Side-chain swaps in a minibinder against a Kingella zonular occludens toxin domain-containing protein

The target was the zonular occludens toxin domain-containing protein from Kingella sp. SNUBH-2017.

Target sequence: MISLITGLPGSGKTNLLVHELMTRDDLKNRPLFVDGIPDLKIPTMEIPEGESMMTWHKWAPNGAVFVIGKAQRIFPFRKYGDSPECINELSFHTHKGICIFVITEHPSLIDANLRAFVGEHRHMDKTMLGSIFGFSK

Starting minibinder: SELLEELLDQLDELDRRVERRQRRARARGERGPAASGMTPEDERRGDRLVDAIEALLDEEARQ

Backbone model:
Amino acid sequence: MISLITGLPGSGKTNLLVHELMTRDDLKNRPLFVDGIPDLKIPTMEIPEGESMMTWHKWAPNGAVFVIGKAQRIFPFRKYGDSPECINELSFHTHKGICIFVITEHPSLIDANLRAFVGEHRHMDKTMLGSIFGFSK
Amino acid sequence: SELLEELLDQLDELDRRVERRQRRARARGERGPAASGMTPEDERRGDRLVDAIEALLDEEARQ
């Protein structure tokens, strides 16, 4: 499963992510690897030495949960040529029970082929907190 | 900011244009880089847009 979380800085993207990790039973007790989220205070596993999120398809344990903050660092807007092998390997992620959270400010900042695998998209903005307390939207 | 929103709109439009070209090329049976829908000019424009957007996002994050 690829889950996309979008929103401008300060919109609550990281808070939503942490909420999901703490409350969803299907995410509990799984190897958790996080990249690109500074000051995250939940326990995570380290990416193996010599590897990266660009090589996740070569080292990911079955059932892993990946969280990729500012995902355009890894999967930038389309470049001339083909997408990286790690994106092309996404068709196999369901066979390994892998879940990937992709966090970015805007969907068009990331590779469109990655977006094609997104099964869930949540957009965060500051007005969502206002909606909880108010009548609008 | 208004500039950030405008640049994101422009990136969205570029992305949709590239996707349309890719679909057409794939429907014609084309393969490889020529079927990506991305021209060298598109890549240069996309790079400039991304650079400008990232600079504005970094600026907002510091506030």

All structures and outcomes described here were predicted by computation, and none was measured.

The first candidate was L8F, in the binder's first helix, where Leu8 lay against target His106. Predicted binding was greatly improved. Phe8 kept that contact and also reached target Leu109, so the larger ring probably covered nonpolar surface that leucine had left exposed. This became the parent sequence.

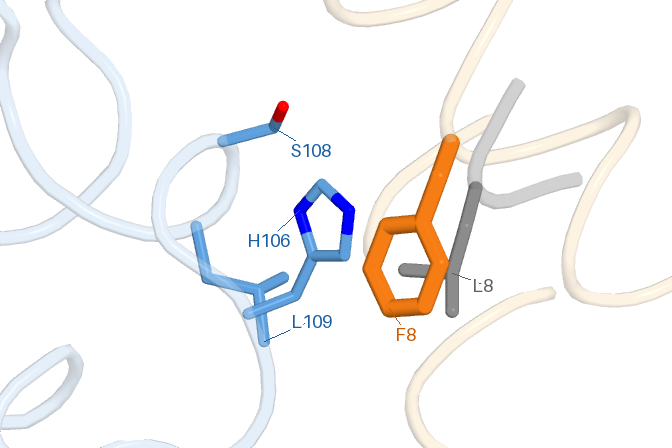
L8F beside target His106, Ser108 and Leu109, with the old side chain gray, the new one orange and target residues blue. Here and below, any dashes link polar atoms that lie close in one sampled model; the description keeps to bonds found in a majority of the models.

F8L+E54D+E60Y removed that ring and altered the second helix, where Glu54 paired with target Lys70 and hydrogen-bonded to Gln72, and Glu60 rested on target Pro9. The candidate ranked lower. Position 8 lost target Leu109 and the shorter Asp54 only grazed Gln72. Either loss may have outweighed the gains, which included Tyr60 lying across target Leu8 and Pro9.

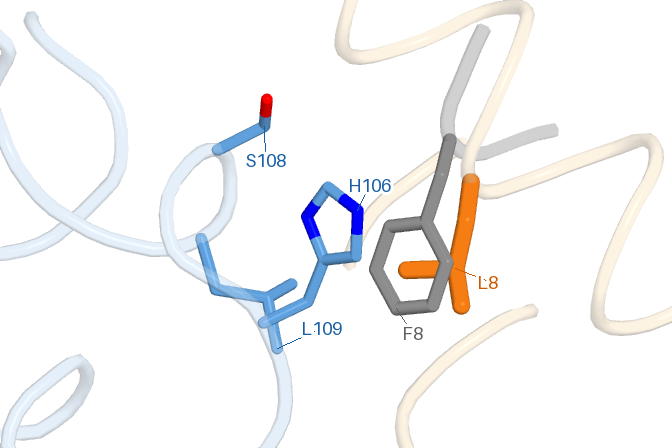
F8L with target His106, Ser108 and Leu109.

L3E+F8L+D15P changed the first helix at Leu3, which had no lasting contact, at Phe8, and at Asp15, which lay against target Phe77 and formed salt bridges with Arg78 and Arg115. Computed binding went down sharply, and the binder could not be placed reliably. Proline removes the charge and tends to break a helix, making it a plausible culprit, though the Phe8 ring was gone too.

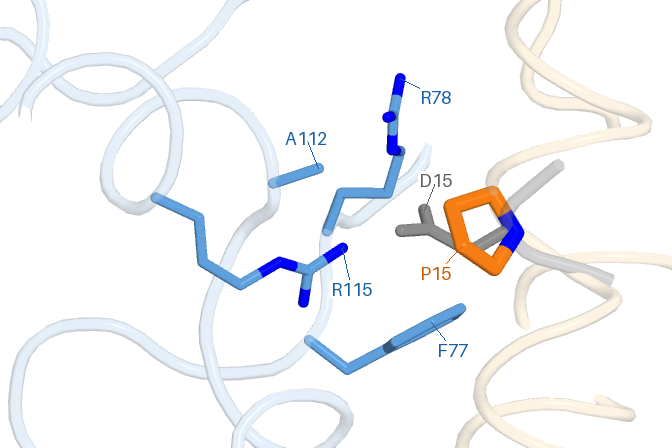
D15P overlaid on the parent's pose, with target Phe77, Arg78, Ala112 and Arg115.

L57H replaced a second-helix leucine that touched target Glu105. The swap was predicted to be severely damaging, leaving no trustworthy arrangement of the complex. A flat, polar imidazole may fit poorly in the space occupied by the branched, nonpolar leucine.

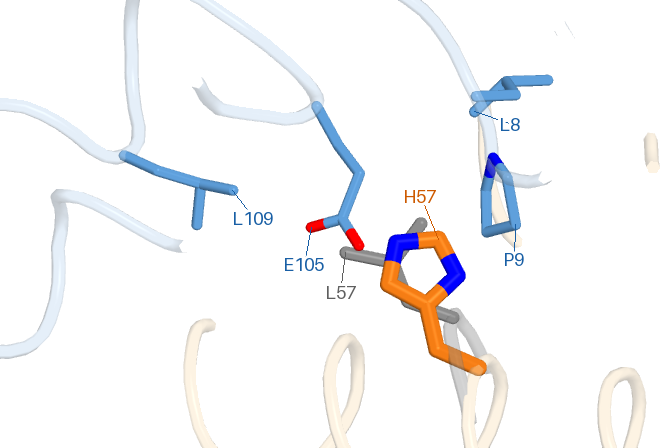
L57H near target Leu8, Pro9, Glu105 and Leu109.

D9R+E19S+E41A replaced three acidic helix residues, of which only Glu19 came near the target, brushing Arg78. The combination was predicted to improve binding. Ser19 hydrogen-bonded to that arginine, as did the backbone of binder Asp15, while Arg9 and Ala41 stayed clear. Better engagement of Arg78 or the reduced negative charge could have been responsible. All three swaps entered the parent sequence.

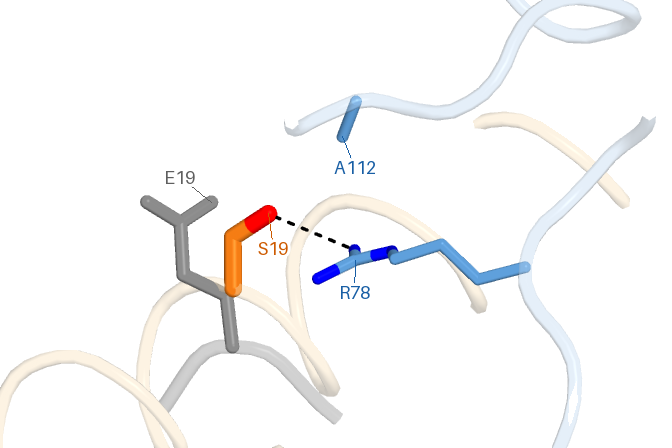
E19S with target Arg78 and Ala112.

In D12T+P33Q+A35G, the first-helix Asp12 had been hydrogen-bonded to target Ser108. In the connecting loop, Pro33 had rested on target Tyr80 and Gly81, and Ala35 had no regular partner. This candidate ranked higher and became the parent sequence. Thr12 kept the hydrogen bond, while neither new loop residue engaged the target. Binder Arg26 now bound the backbone of target Gly81 and paired with Asp82, and binder Leu4 met target Leu8, although Ser19 lost its hydrogen bond. A more flexible loop may have allowed this adjustment, but the swaps' contributions could not be separated.

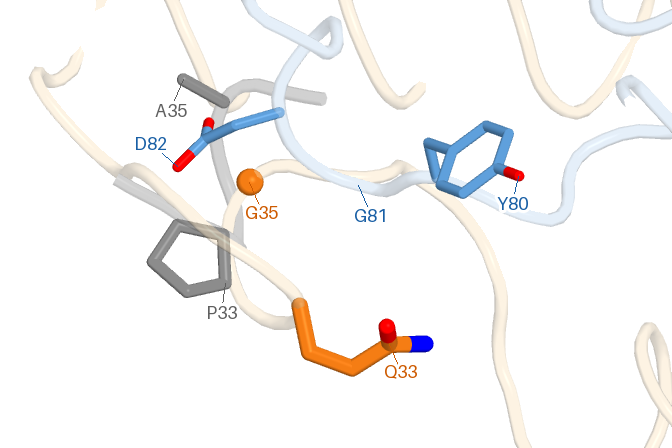
P33Q and A35G alongside target Tyr80, Gly81 and Asp82.

R31K exchanged a loop arginine that only skimmed target Asp82. Predicted binding was essentially unchanged. Lysine kept the positive charge and the same marginal contact, as might be expected at the edge of an interface, and the parent sequence retained Arg31.

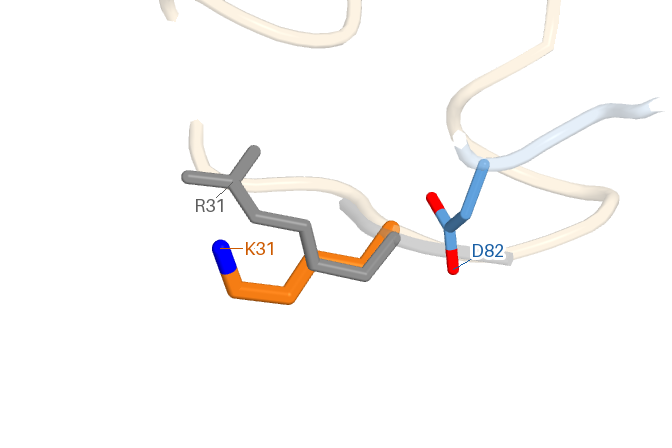
R31K near target Asp82.

T12V+D15A+A61K altered the hydroxyl bonded to target Ser108, the carboxylate between target Arg78 and Arg115, and a second-helix alanine against target Pro9. It ranked far lower, with no dependable binding position. Valine and alanine cannot make those polar side-chain interactions, and lysine might crowd the proline, so there were several possible causes.

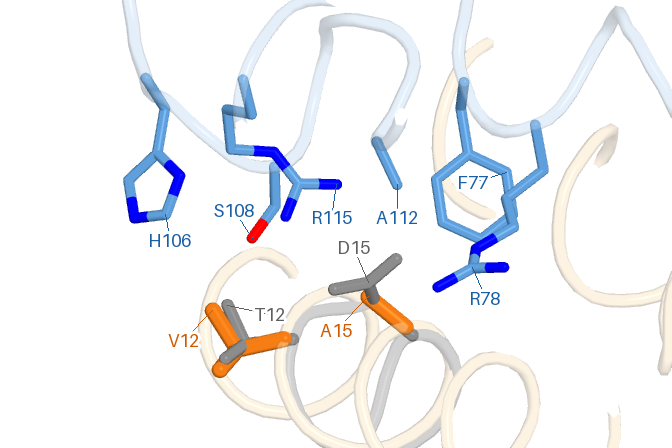
D15A and T12V overlaid on the parent's pose, with target Phe77, Arg78, His106, Ser108, Ala112 and Arg115.

I53V shortened a second-helix residue that lightly touched target Leu109. Computed binding went down. Val53 actually sat against Leu109, but binder Leu11 lost that partner, and the hydrogen bonds from Thr12 to target Ser108 and from Arg26 to target Gly81 disappeared while others formed. The extra carbon of isoleucine may have helped to space the two helices.

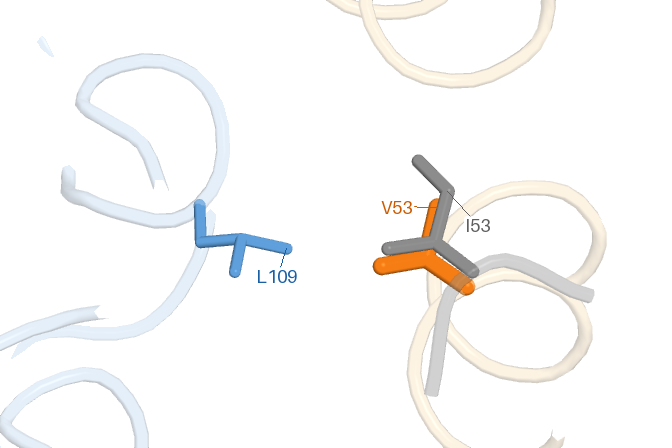
I53V beside target Leu109.

E54P replaced the glutamate that bridged target Lys70 and Gln72. The swap was predicted to impair binding. Pro54 held neither partner, and a new contact between binder Val50 and target Phe77 apparently did not compensate. Proline may also have strained the second helix.

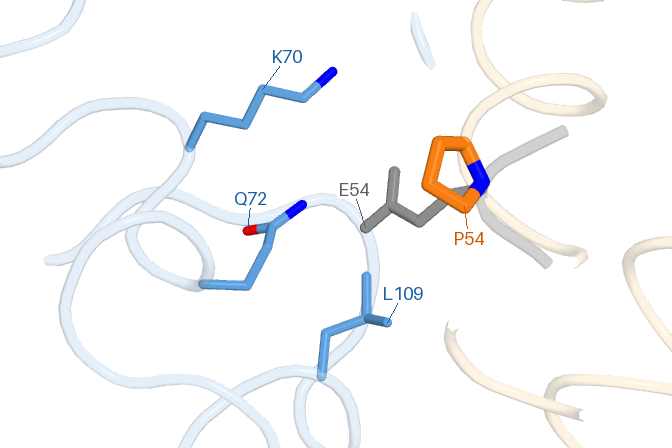
E54P with target Lys70, Gln72 and Leu109.

F8L+T12D+R31S restored the starting residues at positions 8 and 12, facing target His106, Leu109 and Ser108, and shortened the loop arginine near target Asp82. Predicted binding was reduced. Asp12 still bonded to Ser108, but Leu8 of the binder fell short of Leu109, Ser31 had no partner, and binder Arg26 released target Gly81 and Asp82. The result fitted the earlier benefit of phenylalanine without isolating it.

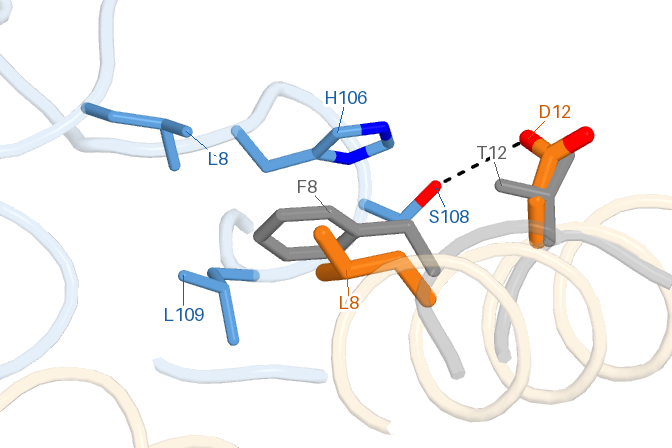
F8L and T12D with target Leu8, His106, Ser108 and Leu109.

D15L changed only the aspartate that lay on target Phe77 and paired with Arg78 and Arg115. Computed binding fell steeply, and the binder's placement became uncertain. Leucine is similar in size and favors helices, so the likely problem was the loss of negative charge between the arginines, a loss shared by the proline and alanine candidates.

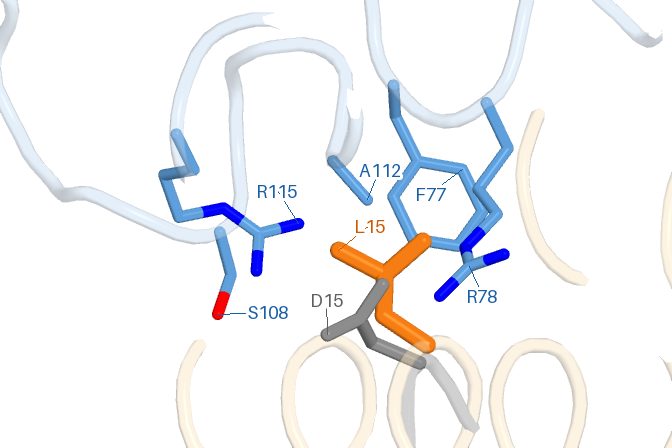
D15L overlaid on the parent's pose, with target Phe77, Arg78, Ser108, Ala112 and Arg115.

L14W+S36N+E54S involved a first-helix leucine against target Phe77, a loop serine just reaching target Arg78 and Gly81, and the glutamate serving target Lys70 and Gln72. The set was predicted to be highly damaging, and no convincing complex emerged. Tryptophan may have been too bulky beside Phe77, and serine could not supply the salt bridge at position 54, but neither was tested alone.

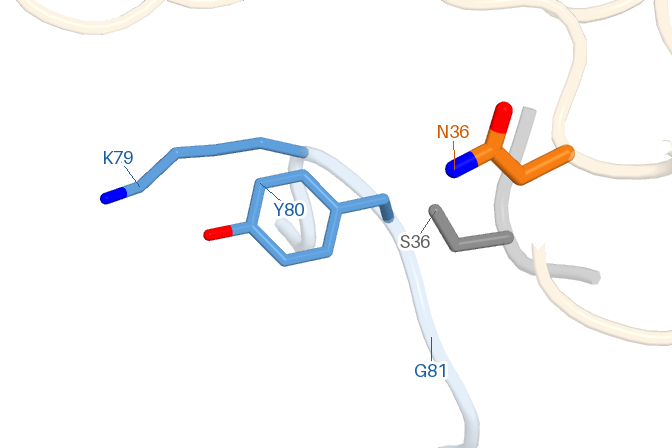
S36N near target Lys79, Tyr80 and Gly81.

E54N put a neutral amide in place of the carboxylate facing target Lys70 and Gln72. The candidate ranked lower. Asn54 engaged neither, and binder Arg26 lost its salt bridge to target Asp82. Together with the aspartate, proline and serine candidates, this suggested that the position needed glutamate's reach as well as its charge.

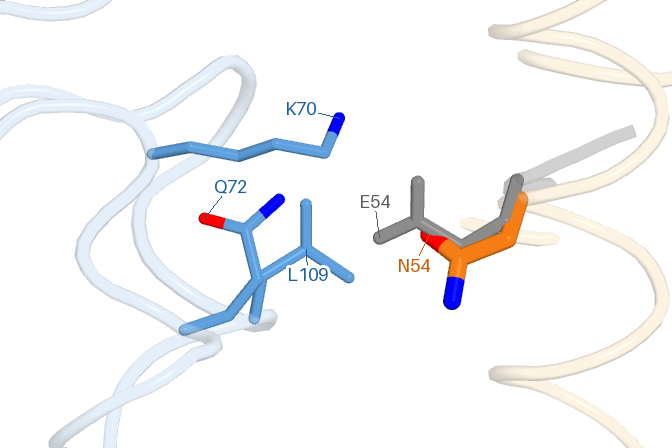
E54N with target Lys70, Gln72 and Leu109.

Q22F+S36M+L57F changed a first-helix glutamine hydrogen-bonded to target Arg78, the loop serine nearby, and the leucine that now lay on target Pro9 and Glu105. Predicted binding was greatly reduced. Phe57 added target Leu109 to its contacts, Phe22 moved against target Gly81, and Met36 found no partner. Meanwhile target Arg78 lost its interactions with binder positions 15, 18 and 22, which probably cost more than the added packing returned.

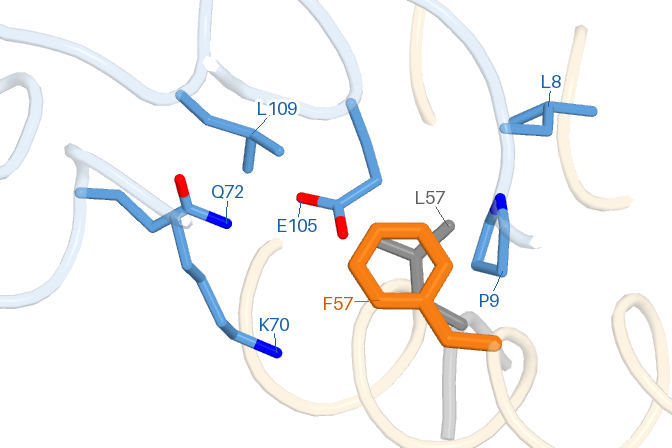
L57F among target Leu8, Pro9, Lys70, Gln72, Glu105 and Leu109.

F8N+M38I+A61M replaced the ring on target His106 and Leu109, the loop methionine on target Arg78, and the alanine on target Pro9. The candidate ranked much lower, and its position on the target was unresolved. A small, polar asparagine seemed ill suited to covering Leu109, although the branched Ile38 or larger Met61 could also have contributed.

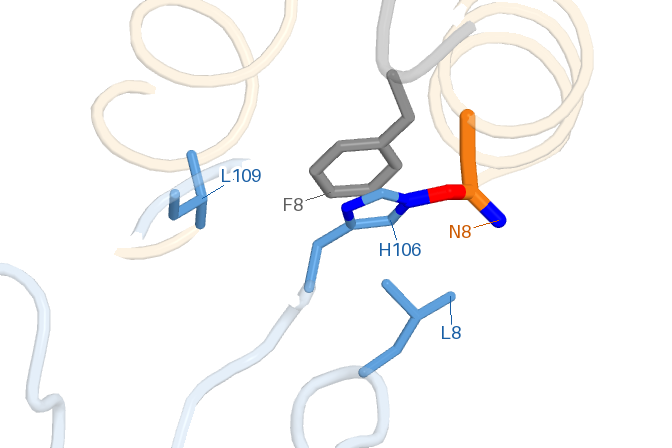
F8N with target Leu8, His106 and Leu109.

L57K placed a positive charge where leucine had touched target Pro9 and Glu105. It was predicted to impair binding severely. Lys57 did form a salt bridge with Glu105, but it left Pro9, and binder Thr12 and Arg26 lost their polar links to the target. Given the histidine and phenylalanine candidates as well, this site appeared to favor leucine's particular shape and nonpolar character, despite the neighboring acid.

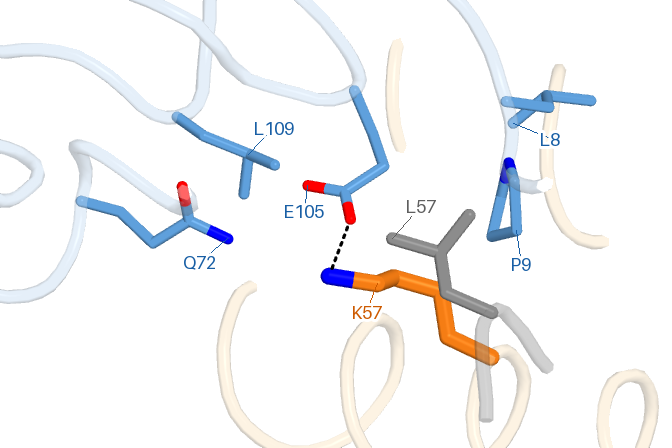
L57K among target Leu8, Pro9, Gln72, Glu105 and Leu109.

M38Y swapped the loop methionine lying along target Arg78. Computed binding went down markedly. Tyr38 spread over target Phe77, Arg78, Lys79 and Tyr80 and hydrogen-bonded to the Arg78 backbone. However, binder Asp15 lost its backbone hydrogen bond to Arg78, Val18 lost its contact with that arginine, and Thr12 let go of target Ser108. The ring may have gained its place by displacing the first helix.

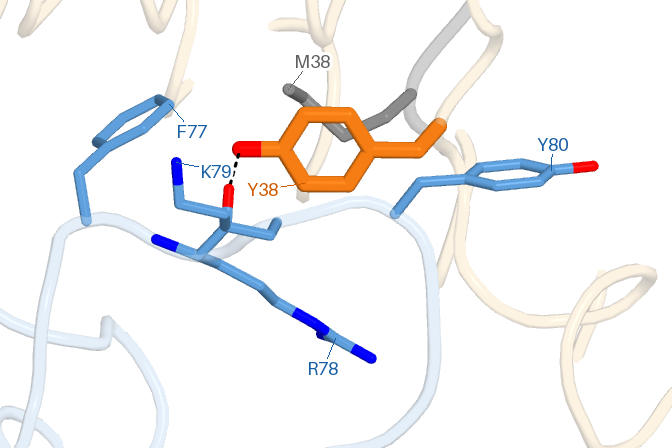
M38Y with target Phe77, Arg78, Lys79 and Tyr80.

L4F enlarged a residue near the binder's N terminus that rested on target Leu8. Predicted binding was reduced. Phe4 made no persistent contact, suggesting that the rigid ring could not take up leucine's position.

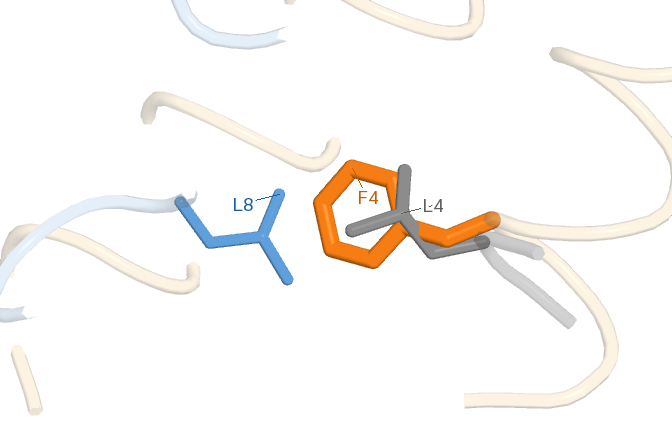
L4F near target Leu8.

The best design was therefore the parent sequence carrying L8F+D9R+D12T+E19S+P33Q+A35G+E41A. It ranked far higher than the start, and its interface was predicted with confidence.

Final minibinder: SELLEELFRQLTELDRRVSRRQRRARARGERGQAGSGMTPADERRGDRLVDAIEALLDEEARQ

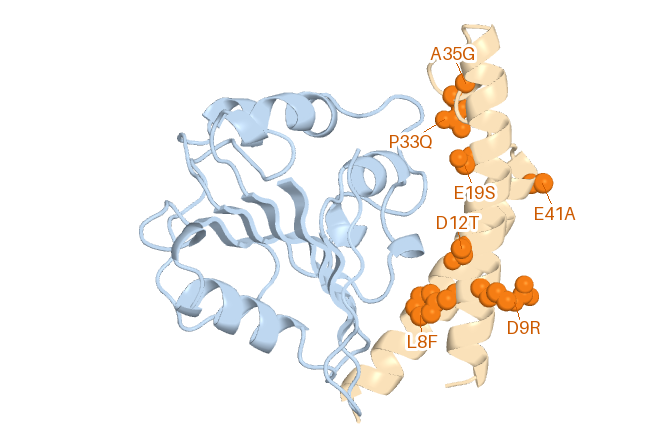
The final complex, with the target pale blue, the binder pale orange and side chains that differ from the start as orange spheres.

Against this target, the predictions favored a first helix with an aromatic ring at position 8 over target His106 and Leu109, and an aspartate at 15 between target Arg78 and Arg115. Binder Leu4, Leu11, Leu14 and Val18 supplied the surrounding nonpolar contacts, while position 12 bonded to target Ser108 as either threonine or aspartate. In the best model, binder Gln22 and a flexible Met38 also held target Arg78, and binder Arg26 reached target Gly81 and Asp82. On the second helix they favored isoleucine at 53, a long acidic side chain at 54 for target Lys70 and Gln72, and leucine at 57 against target Pro9 and Glu105. Ala61 also met Pro9, though it was never varied alone.

The predictions argued against removing the charge at binder positions 15 or 54, placing proline in the helices, putting polar or charged groups at 57, and introducing rings at 4 or 38. Added local contacts repeatedly accompanied a lower rank when established ones were lost elsewhere, especially around target Arg78 and Ser108.